Client: My starting design is a 74-residue minibinder against an AMP-binding enzyme C-terminal domain-containing protein from Bilateria, possibly just one domain of it.

The target sequence is: MLKVDYHDAVFVVGALDETLILRGMRYHPIDIENSVMRAHKRIAECAVFTWTNLLVVVAELDGPETEALDLVALITNTVLEEHHLIVGIVVIADPGTVPINSRGEKQRMHLRDGFLADQLDPIYVAYNM

The starting binder is: SMFERTKRFANRFLEEVKDNIKEQIVAIRYLIKHLRFQRRMAKQSSSGSKSEIRELDESLAYLEEALKELKKQQ

The predicted pose of the binder on its target:
Amino acid sequence: MLKVDYHDAVFVVGALDETLILRGMRYHPIDIENSVMRAHKRIAECAVFTWTNLLVVVAELDGPETEALDLVALITNTVLEEHHLIVGIVVIADPGTVPINSRGEKQRMHLRDGFLADQLDPIYVAYNM
Amino acid sequence: SMFERTKRFANRFLEEVKDNIKEQIVAIRYLIKHLRFQRRMAKQSSSGSKSEIRELDESLAYLEEALKELKKQQ
Repeated sequence: MLKVDYHDAVFVVGALDETLILRGMRYHPIDIENSVMRAHKRIAECAVFTWTNLLVVVAELDGPETEALDLVALITNTVLEEHHLIVGIVVIADPGTVPINSRGEKQRMHLRDGFLADQLDPIYVAYNM
Repeated sequence: SMFERTKRFANRFLEEVKDNIKEQIVAIRYLIKHLRFQRRMAKQSSSGSKSEIRELDESLAYLEEALKELKKQQ
């Protein structure tokens, strides 16, 4: 019978969707997302994930698309100030872009899959170059 | 210059995901979308400079060629 380290095996399986790893440090997506949500009233929803060691922030803009550029700056400054994290990519999208199940849980891996498949159809994508 | 920054950024991206051609293609496509948005804004602005648009066009041409080469590897 194969013995598994119950602490590590259980936590790894149960925490993978709830933990970001950036430069070897662990972060909780919800903490970053809540900071972004508090920063501006027109952000209808926010979800974060990592790709290629970049922090990707997807924010739903409930407002005119002309606000997208200002929202990018606000998001990147907020995350830097509150979490000391450099946002690599900001995706400004229409409301409803972040998948949420019937229990109100964000489906961050489904969102990431959609982003990597070029299926989100965002208002704007900003690279922090 | 914008072209040199774009080239450096794209090459860094492609190196970071060198084992995944599909993700390389996605990275370049989103970067193209990013620059096309900037180009559209520059053309609509009465203060948009011809040199800015030319650098955006050079950067886009580079990325579109890179995308074409990546798709051949698919």

How does it sit?

Consultant: All structures and binding effects here are computed predictions, not measurements. The binder's second helix runs from target W51, past F115 and the strand around V125, to L69, with binder R29 and K33 forming salt bridges to target D118. The first helix adds F9, F13 and V17 near target W51, T52, Y127 and M129. We compare each mutant with the baseline, the best design so far.

Client: Binder F9 rests on target Y127 and M129, and F37 on target L69 and Y124. Would a mutant with F9Y and F37W lose grip?

Consultant: Yes, its predicted grip loosens, and it finds no reliable placement. The added hydroxyl or the larger ring may fit poorly, but this mutant cannot separate them.

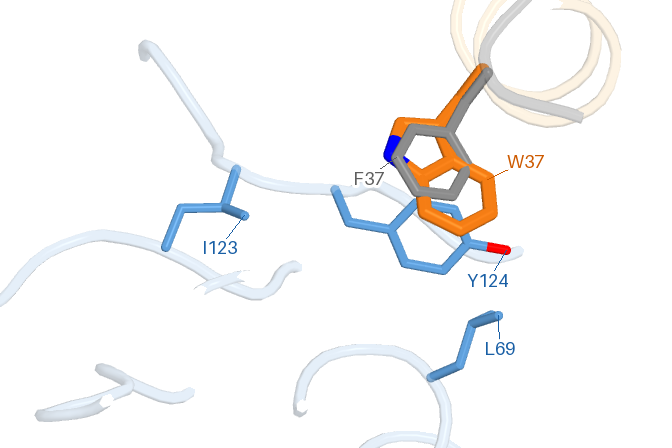
F37W near target L69, I123 and Y124, with the old side chain gray, the new one orange and target residues blue. Here and below, any dashes link polar atoms that lie close in one sampled model; the discussion ignores those that don't recur across predictions.

Client: Binder Y30 touches target F115, V125 and Y127, and hydrogen-bonds to D118 and the F115 backbone. If I introduce Y30H, does binding go down?

Consultant: Yes, predicted binding drops, with no dependable docking. Histidine is probably too short for tyrosine's hydrogen bonds and too polar for these hydrophobic neighbours.

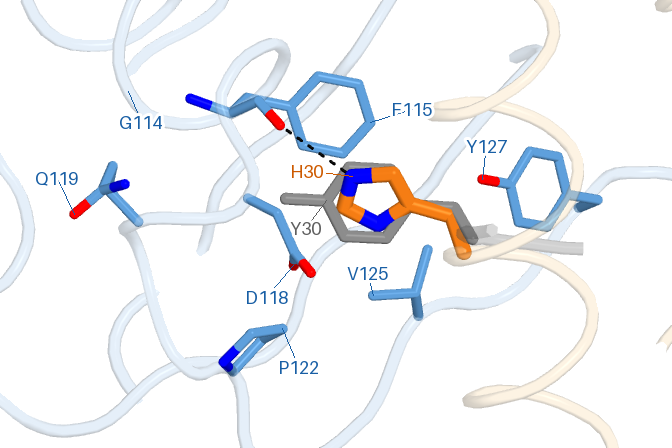
Y30H among target F115, D118, V125 and Y127.

Client: Is F13Q with Y30I favourable? Binder F13 lies against target W51, L54 and Y127, and Y30 makes those same hydrogen bonds.

Consultant: Yes, strongly favourable in the prediction, and this becomes the baseline. Q13 touches only target Y127. I30 gives up the hydrogen bonds and nestles among target W51, I89, F115 and Y127, while binder H34 gains a hydrogen bond to the Y127 backbone. Compact hydrophobic packing may suit this pocket, though neither change can take sole credit.

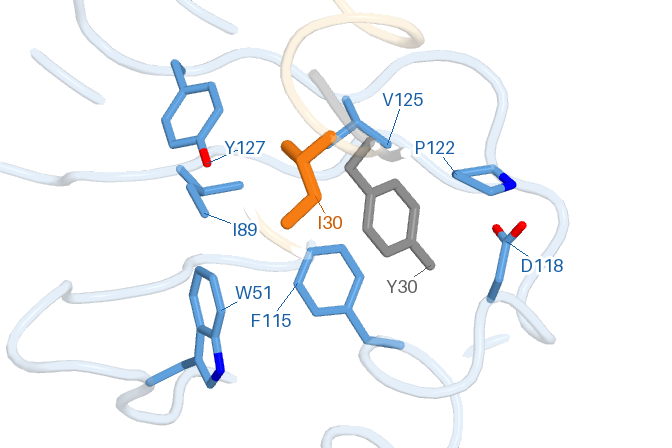
Y30I among target W51, I89, F115 and Y127.

Client: With binder I30 in that pocket, would an I30K mutant lose grip?

Consultant: Yes, its modelled grip loosens greatly, and no convincing complex emerges. Burying lysine's charge among hydrophobic side chains is likely costly.

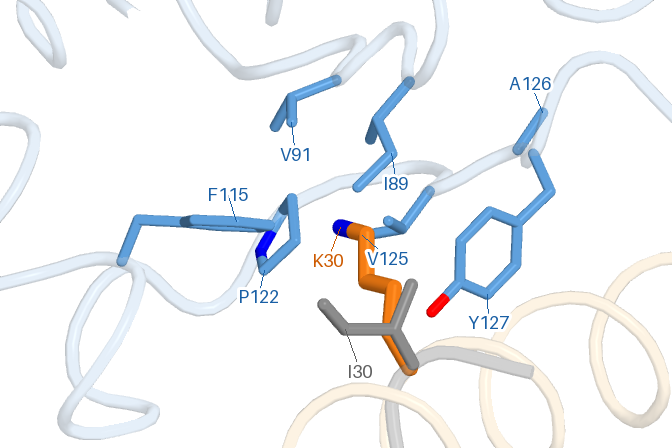
I30K laid onto the baseline's pose, near target I89, F115 and Y127.

Client: If I replace that same isoleucine using I30L, does binding go down?

Consultant: Yes, predicted binding drops sharply. L30 still meets target W51, F115 and Y127 but misses I89, and binder H34 loses target M129. Leucine branches farther from the backbone than isoleucine, so shape seems to matter as well as hydrophobicity.

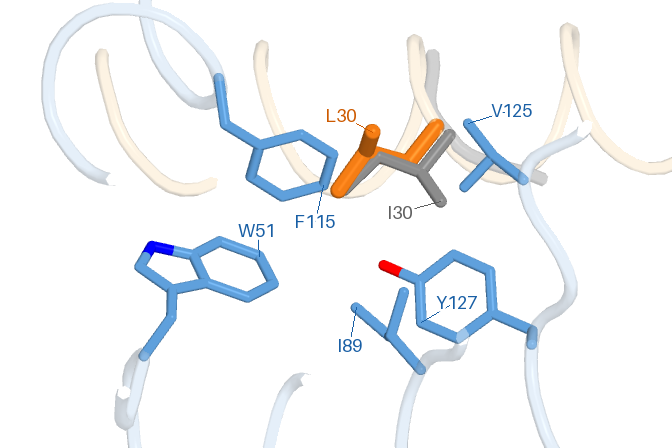
I30L beside target W51, I89, F115 and Y127.

Client: Binder F9 and L31 both lean on target Y127 and M129. Is F9N with L31N favourable?

Consultant: No, it is predicted to be highly unfavourable, leaving the binding position uncertain. Two small amides probably strip too much hydrophobic cover from that patch, though their separate effects are unknown.

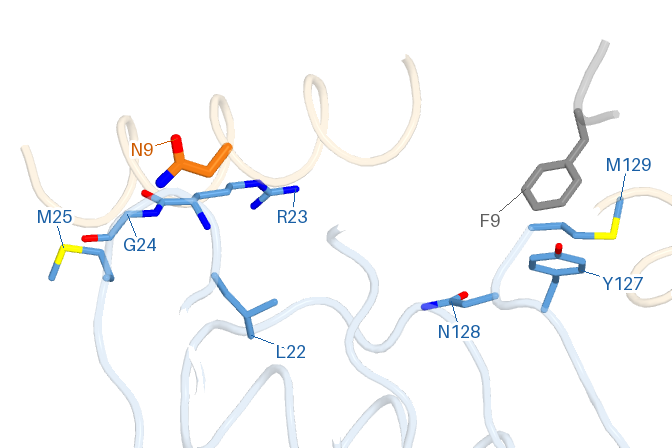
F9N laid onto the baseline's pose, near target Y127, N128 and M129.

Client: Binder M41, farther along the second helix, touches target L69. Would an M41Y mutant lose grip?

Consultant: No, its expected grip stays about the same, so M41 remains. The tyrosine keeps L69, reaches target Y124 and hydrogen-bonds to the E65 backbone. However, binder H34 and A27 lose hydrogen bonds to target Y124 and Y127 respectively, which may cancel the gain.

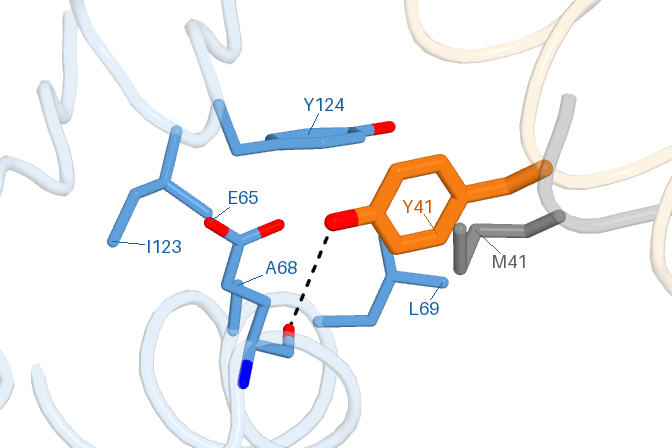
M41Y beside target E65, L69 and Y124.

Client: Binder T6, in the first helix, just grazes target M129. If I introduce T6L, does binding go down?

Consultant: Yes, computed binding drops. L6 settles against target Y127 and M129, but binder F9 loses M129 and I30 loses target W51. The leucine seems to displace existing contacts as it makes its own.

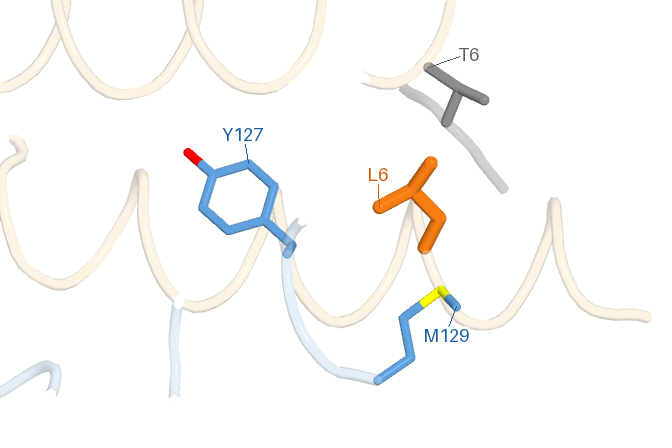
T6L near target Y127 and M129, with the old binder laid onto the new pose.

Client: Binder Q13 touches target Y127, and E23 touches target W51. Is Q13H with E23P favourable?

Consultant: No, very unfavourable by prediction. H13 contacts target W51 and L54 and hydrogen-bonds to T52 and Y127, while P23 meets T52. Yet binder I30 loses target I89, and L31 loses target M129. The ring may push the second helix out of place, or proline, lacking a backbone NH, may disturb it.

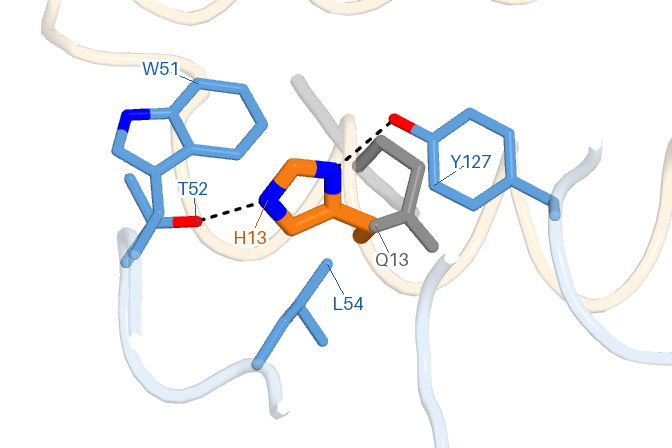
Q13H among target W51, T52, L54 and Y127.

Client: Binder H34 contacts target A126 and M129, and hydrogen-bonds to Y124 and the Y127 backbone. Would an H34N mutant lose grip?

Consultant: Yes, its predicted grip loosens severely. N34 keeps target Y124, but its backbone partner switches from Y127 to V125, and binder I30 loses target W51 and I89. Asparagine may be too short to reach Y127 with the helix properly seated.

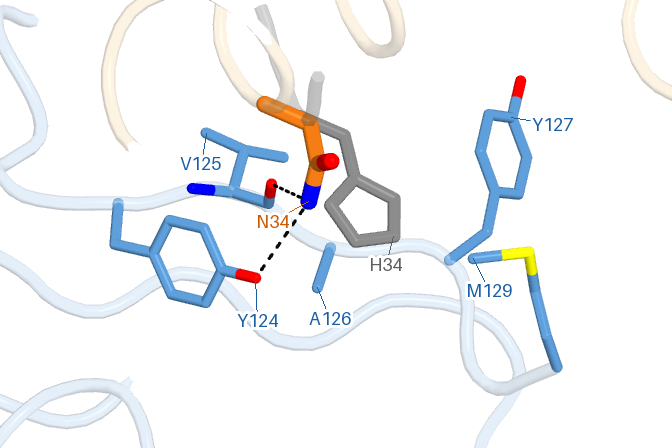
H34N alongside target Y124, V125, A126 and Y127.

Client: Binder V26 touches target W51, and A27 has a backbone hydrogen bond with target Y127. If I introduce V26L and A27F, does binding go down?

Consultant: Yes, modelled binding drops steeply. Both new side chains meet target W51, the binder shifts, and A27's hydrogen bond disappears along with I30's contact to target I89. A phenyl ring in alanine's small space could wedge the partners apart, but the changes are not isolated.

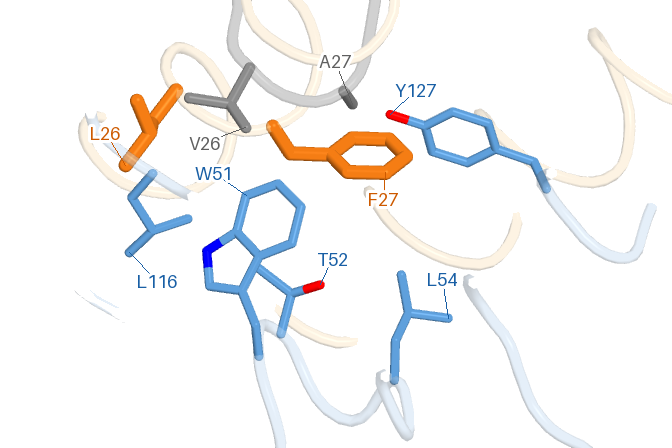
A27F and V26L near target W51, L116 and Y127.

Client: Binder L31 covers target Y127 and M129, and F37 covers target L69, I123 and Y124. Is L31T with F37V favourable?

Consultant: No, the prediction is strongly unfavourable and offers no trustworthy arrangement. Both replacements are smaller and branch next to the backbone, so they may leave gaps and weaken the helix.

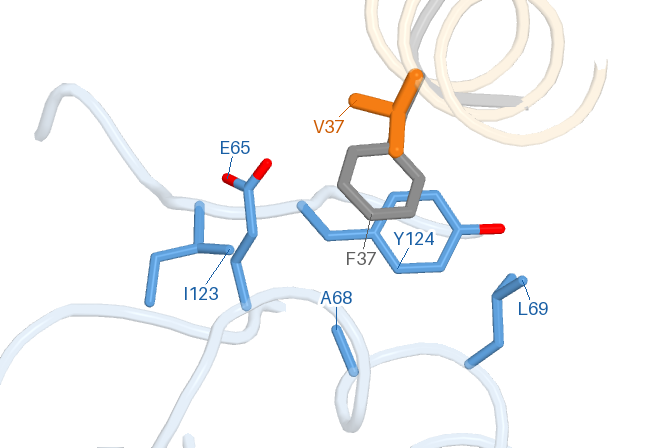
F37V laid onto the baseline's pose, near target L69, I123 and Y124.

Client: Back to binder F9, on target Y127 and M129, and F37, on target L69, I123 and Y124. Would F9W with F37M lose grip?

Consultant: Yes, the expected grip is much looser. W9 keeps both partners, but M37 touches target Y124 and V125 while missing L69 and I123. Binder L31 also loses target M129. Methionine may be a poor substitute for a broad ring, although tryptophan's bulk could contribute.

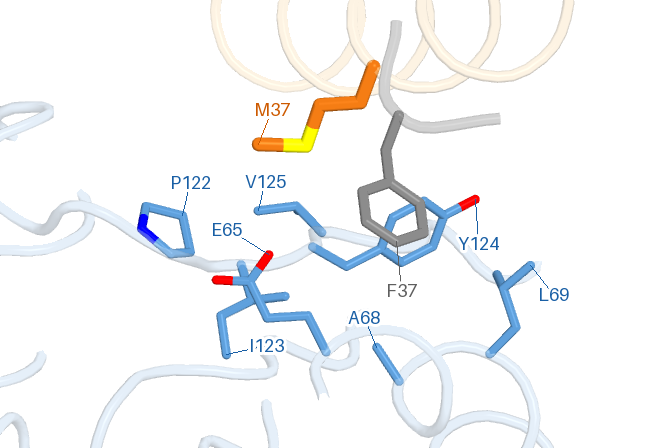
F37M near target L69, I123, Y124 and V125.

Client: Binder I30 sits among target W51, I89, F115 and Y127. If I introduce I30V, does binding go down?

Consultant: No, predicted binding holds about steady, and I30 stays. V30 loses W51 and I89, keeps F115 and Y127, and adds target V125. Since leucine also loses I89 and fares much worse, that contact is unlikely to be decisive. The likelier feature is beta-branching, the fork beside the backbone that valine and isoleucine share.

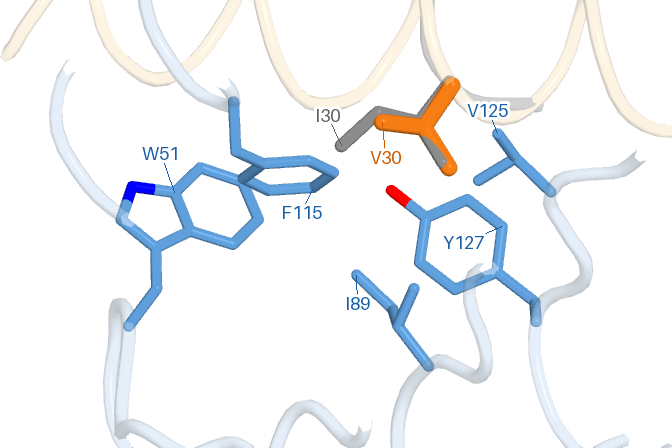
I30V among target W51, I89, F115, V125 and Y127.

Client: Binder H34 still bridges target Y124 and the Y127 backbone. Is H34Q favourable?

Consultant: Yes, it is predicted to be favourable and joins the baseline. Q34 lies against target Y124 and A126 and keeps the Y127 backbone hydrogen bond, while binder Q38 now hydrogen-bonds to Y124. Glutamine is longer than asparagine and more flexible than histidine, which probably lets it reach that backbone comfortably.

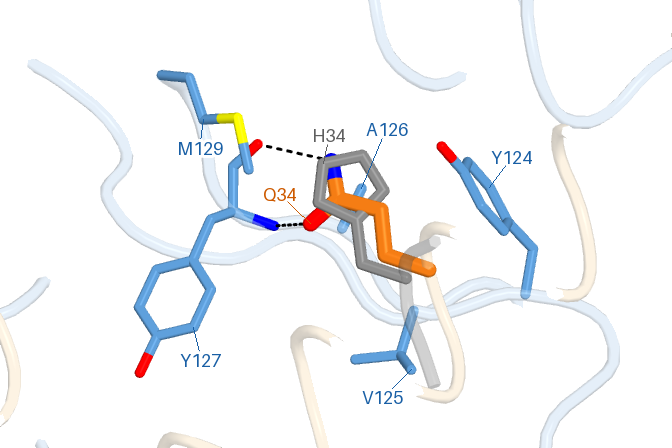
H34Q alongside target Y124, A126 and Y127.

Client: Binder Q13 touches only target Y127. Would a Q13Y mutant lose grip?

Consultant: Yes, its computed grip loosens greatly. Y13 leaves Y127, contacts target W51 and L54, and hydrogen-bonds to T52. Those contacts do not explain the loss, but the starting phenylalanine and the histidine mutant also place rings here and trail their glutamine counterparts, suggesting that rings fit poorly.

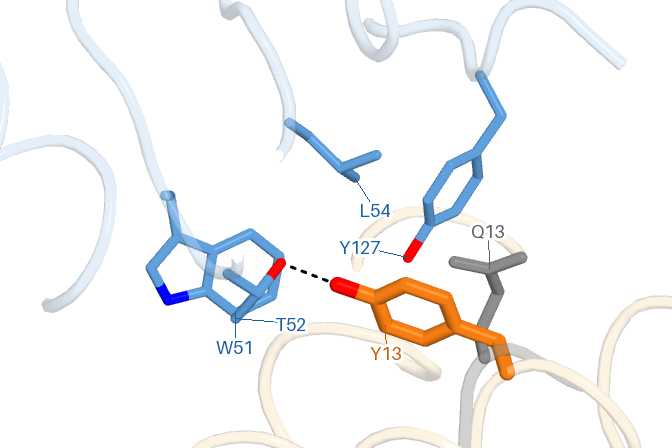
Q13Y near target W51, T52, L54 and Y127.

Client: Binder F9 still rests on target Y127 and M129. If I introduce F9D, does binding go down?

Consultant: No, modelled binding holds roughly steady, so F9 is kept. D9 touches both residues and hydrogen-bonds to the M129 backbone, as binder R12 now does. Polar contacts apparently make up for the ring. This hints that the earlier losses involving position 9 owe more to the accompanying changes at 31 and 37.

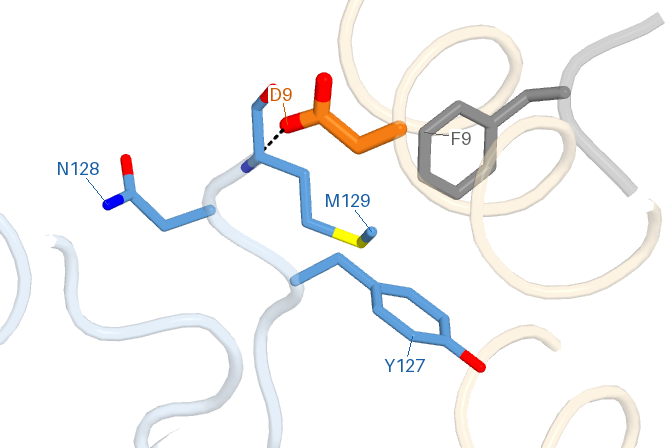
F9D near target Y127, N128 and M129, with the old binder laid onto the new pose.

Client: Binder Q34 hydrogen-bonds to the target Y127 backbone, and F37 contacts target A68, L69 and Y124. Is Q34M with F37V favourable?

Consultant: No, it is expected to be very unfavourable. M34 touches target A126, Y127 and M129 without that hydrogen bond, V37 keeps only Y124, and binder R40 loses its salt bridge to target E65. Losing either the amide or the ring could be responsible.

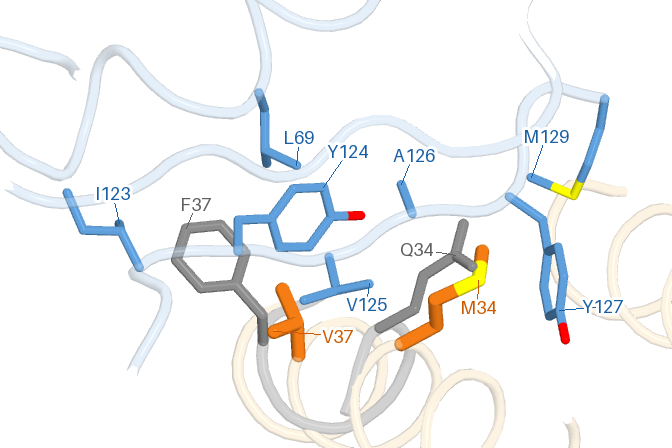
Q34M and F37V near target L69, Y124, A126 and Y127.

Client: Binder V17 touches target T52, and V26 touches target W51. Would V17L with V26L lose grip?

Consultant: No, its predicted grip tightens, making this the baseline. L17 stays on T52, while L26 extends from W51 to target F115, L116 and D118. That wider coverage may help, as may leucine's liking for helices, but neither change is isolated. The result also points to A27F as the likelier problem in the earlier V26L pairing.

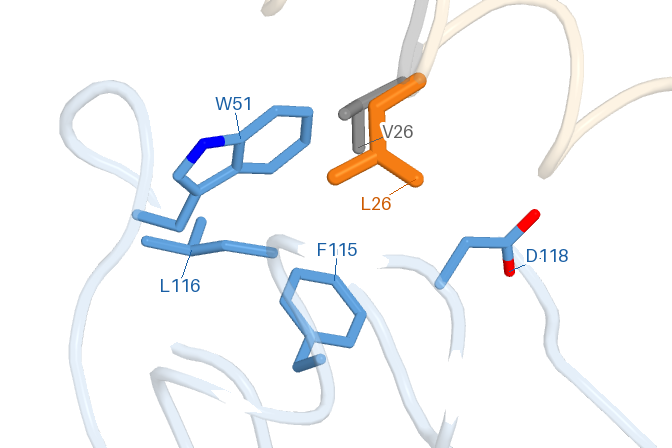
V26L among target W51, F115, L116 and D118.

Client: Which design is best overall?

Consultant: This one, carrying F13Q, V17L, V26L, Y30I and H34Q. It is predicted to bind far better than the start, with a confidently modelled interface.

The final sequence is: SMFERTKRFANRQLEELKDNIKEQILAIRILIKQLRFQRRMAKQSSSGSKSEIRELDESLAYLEEALKELKKQQ

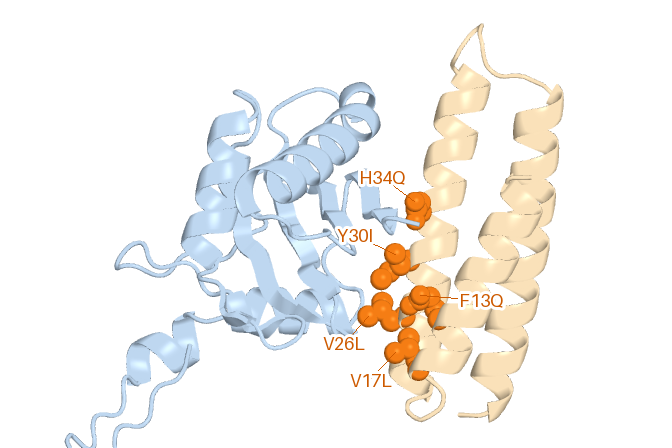
The whole final complex, with the target pale blue, the binder pale orange and side chains that differ from the start as orange spheres.

Client: What does this target want from a binder?

Consultant: The predictions favor an interface carried by the second helix. Binder position 30 needs a beta-branched hydrophobic residue, isoleucine or valine, against target F115 and Y127. Position 34 does best with glutamine, reaching the target Y127 backbone. Leucines at 17 and 26 work as a pair, facing target T52 and the W51 to L116 patch.

They also favor keeping a small residue at 27, leucine at 31 and phenylalanine at 37, though that evidence comes from combined changes. Binder R29 and K33 complement target D118, and R40 complements target E65. Positions 9 and 41 are more forgiving, accepting aspartate and tyrosine respectively.

The choices they disfavor are rings at 13, leucine at 6, asparagine at 34, and lysine, histidine or leucine at 30. Extra contacts from the first helix often accompany weaker predicted binding, so protect the seating of the second helix before adding more.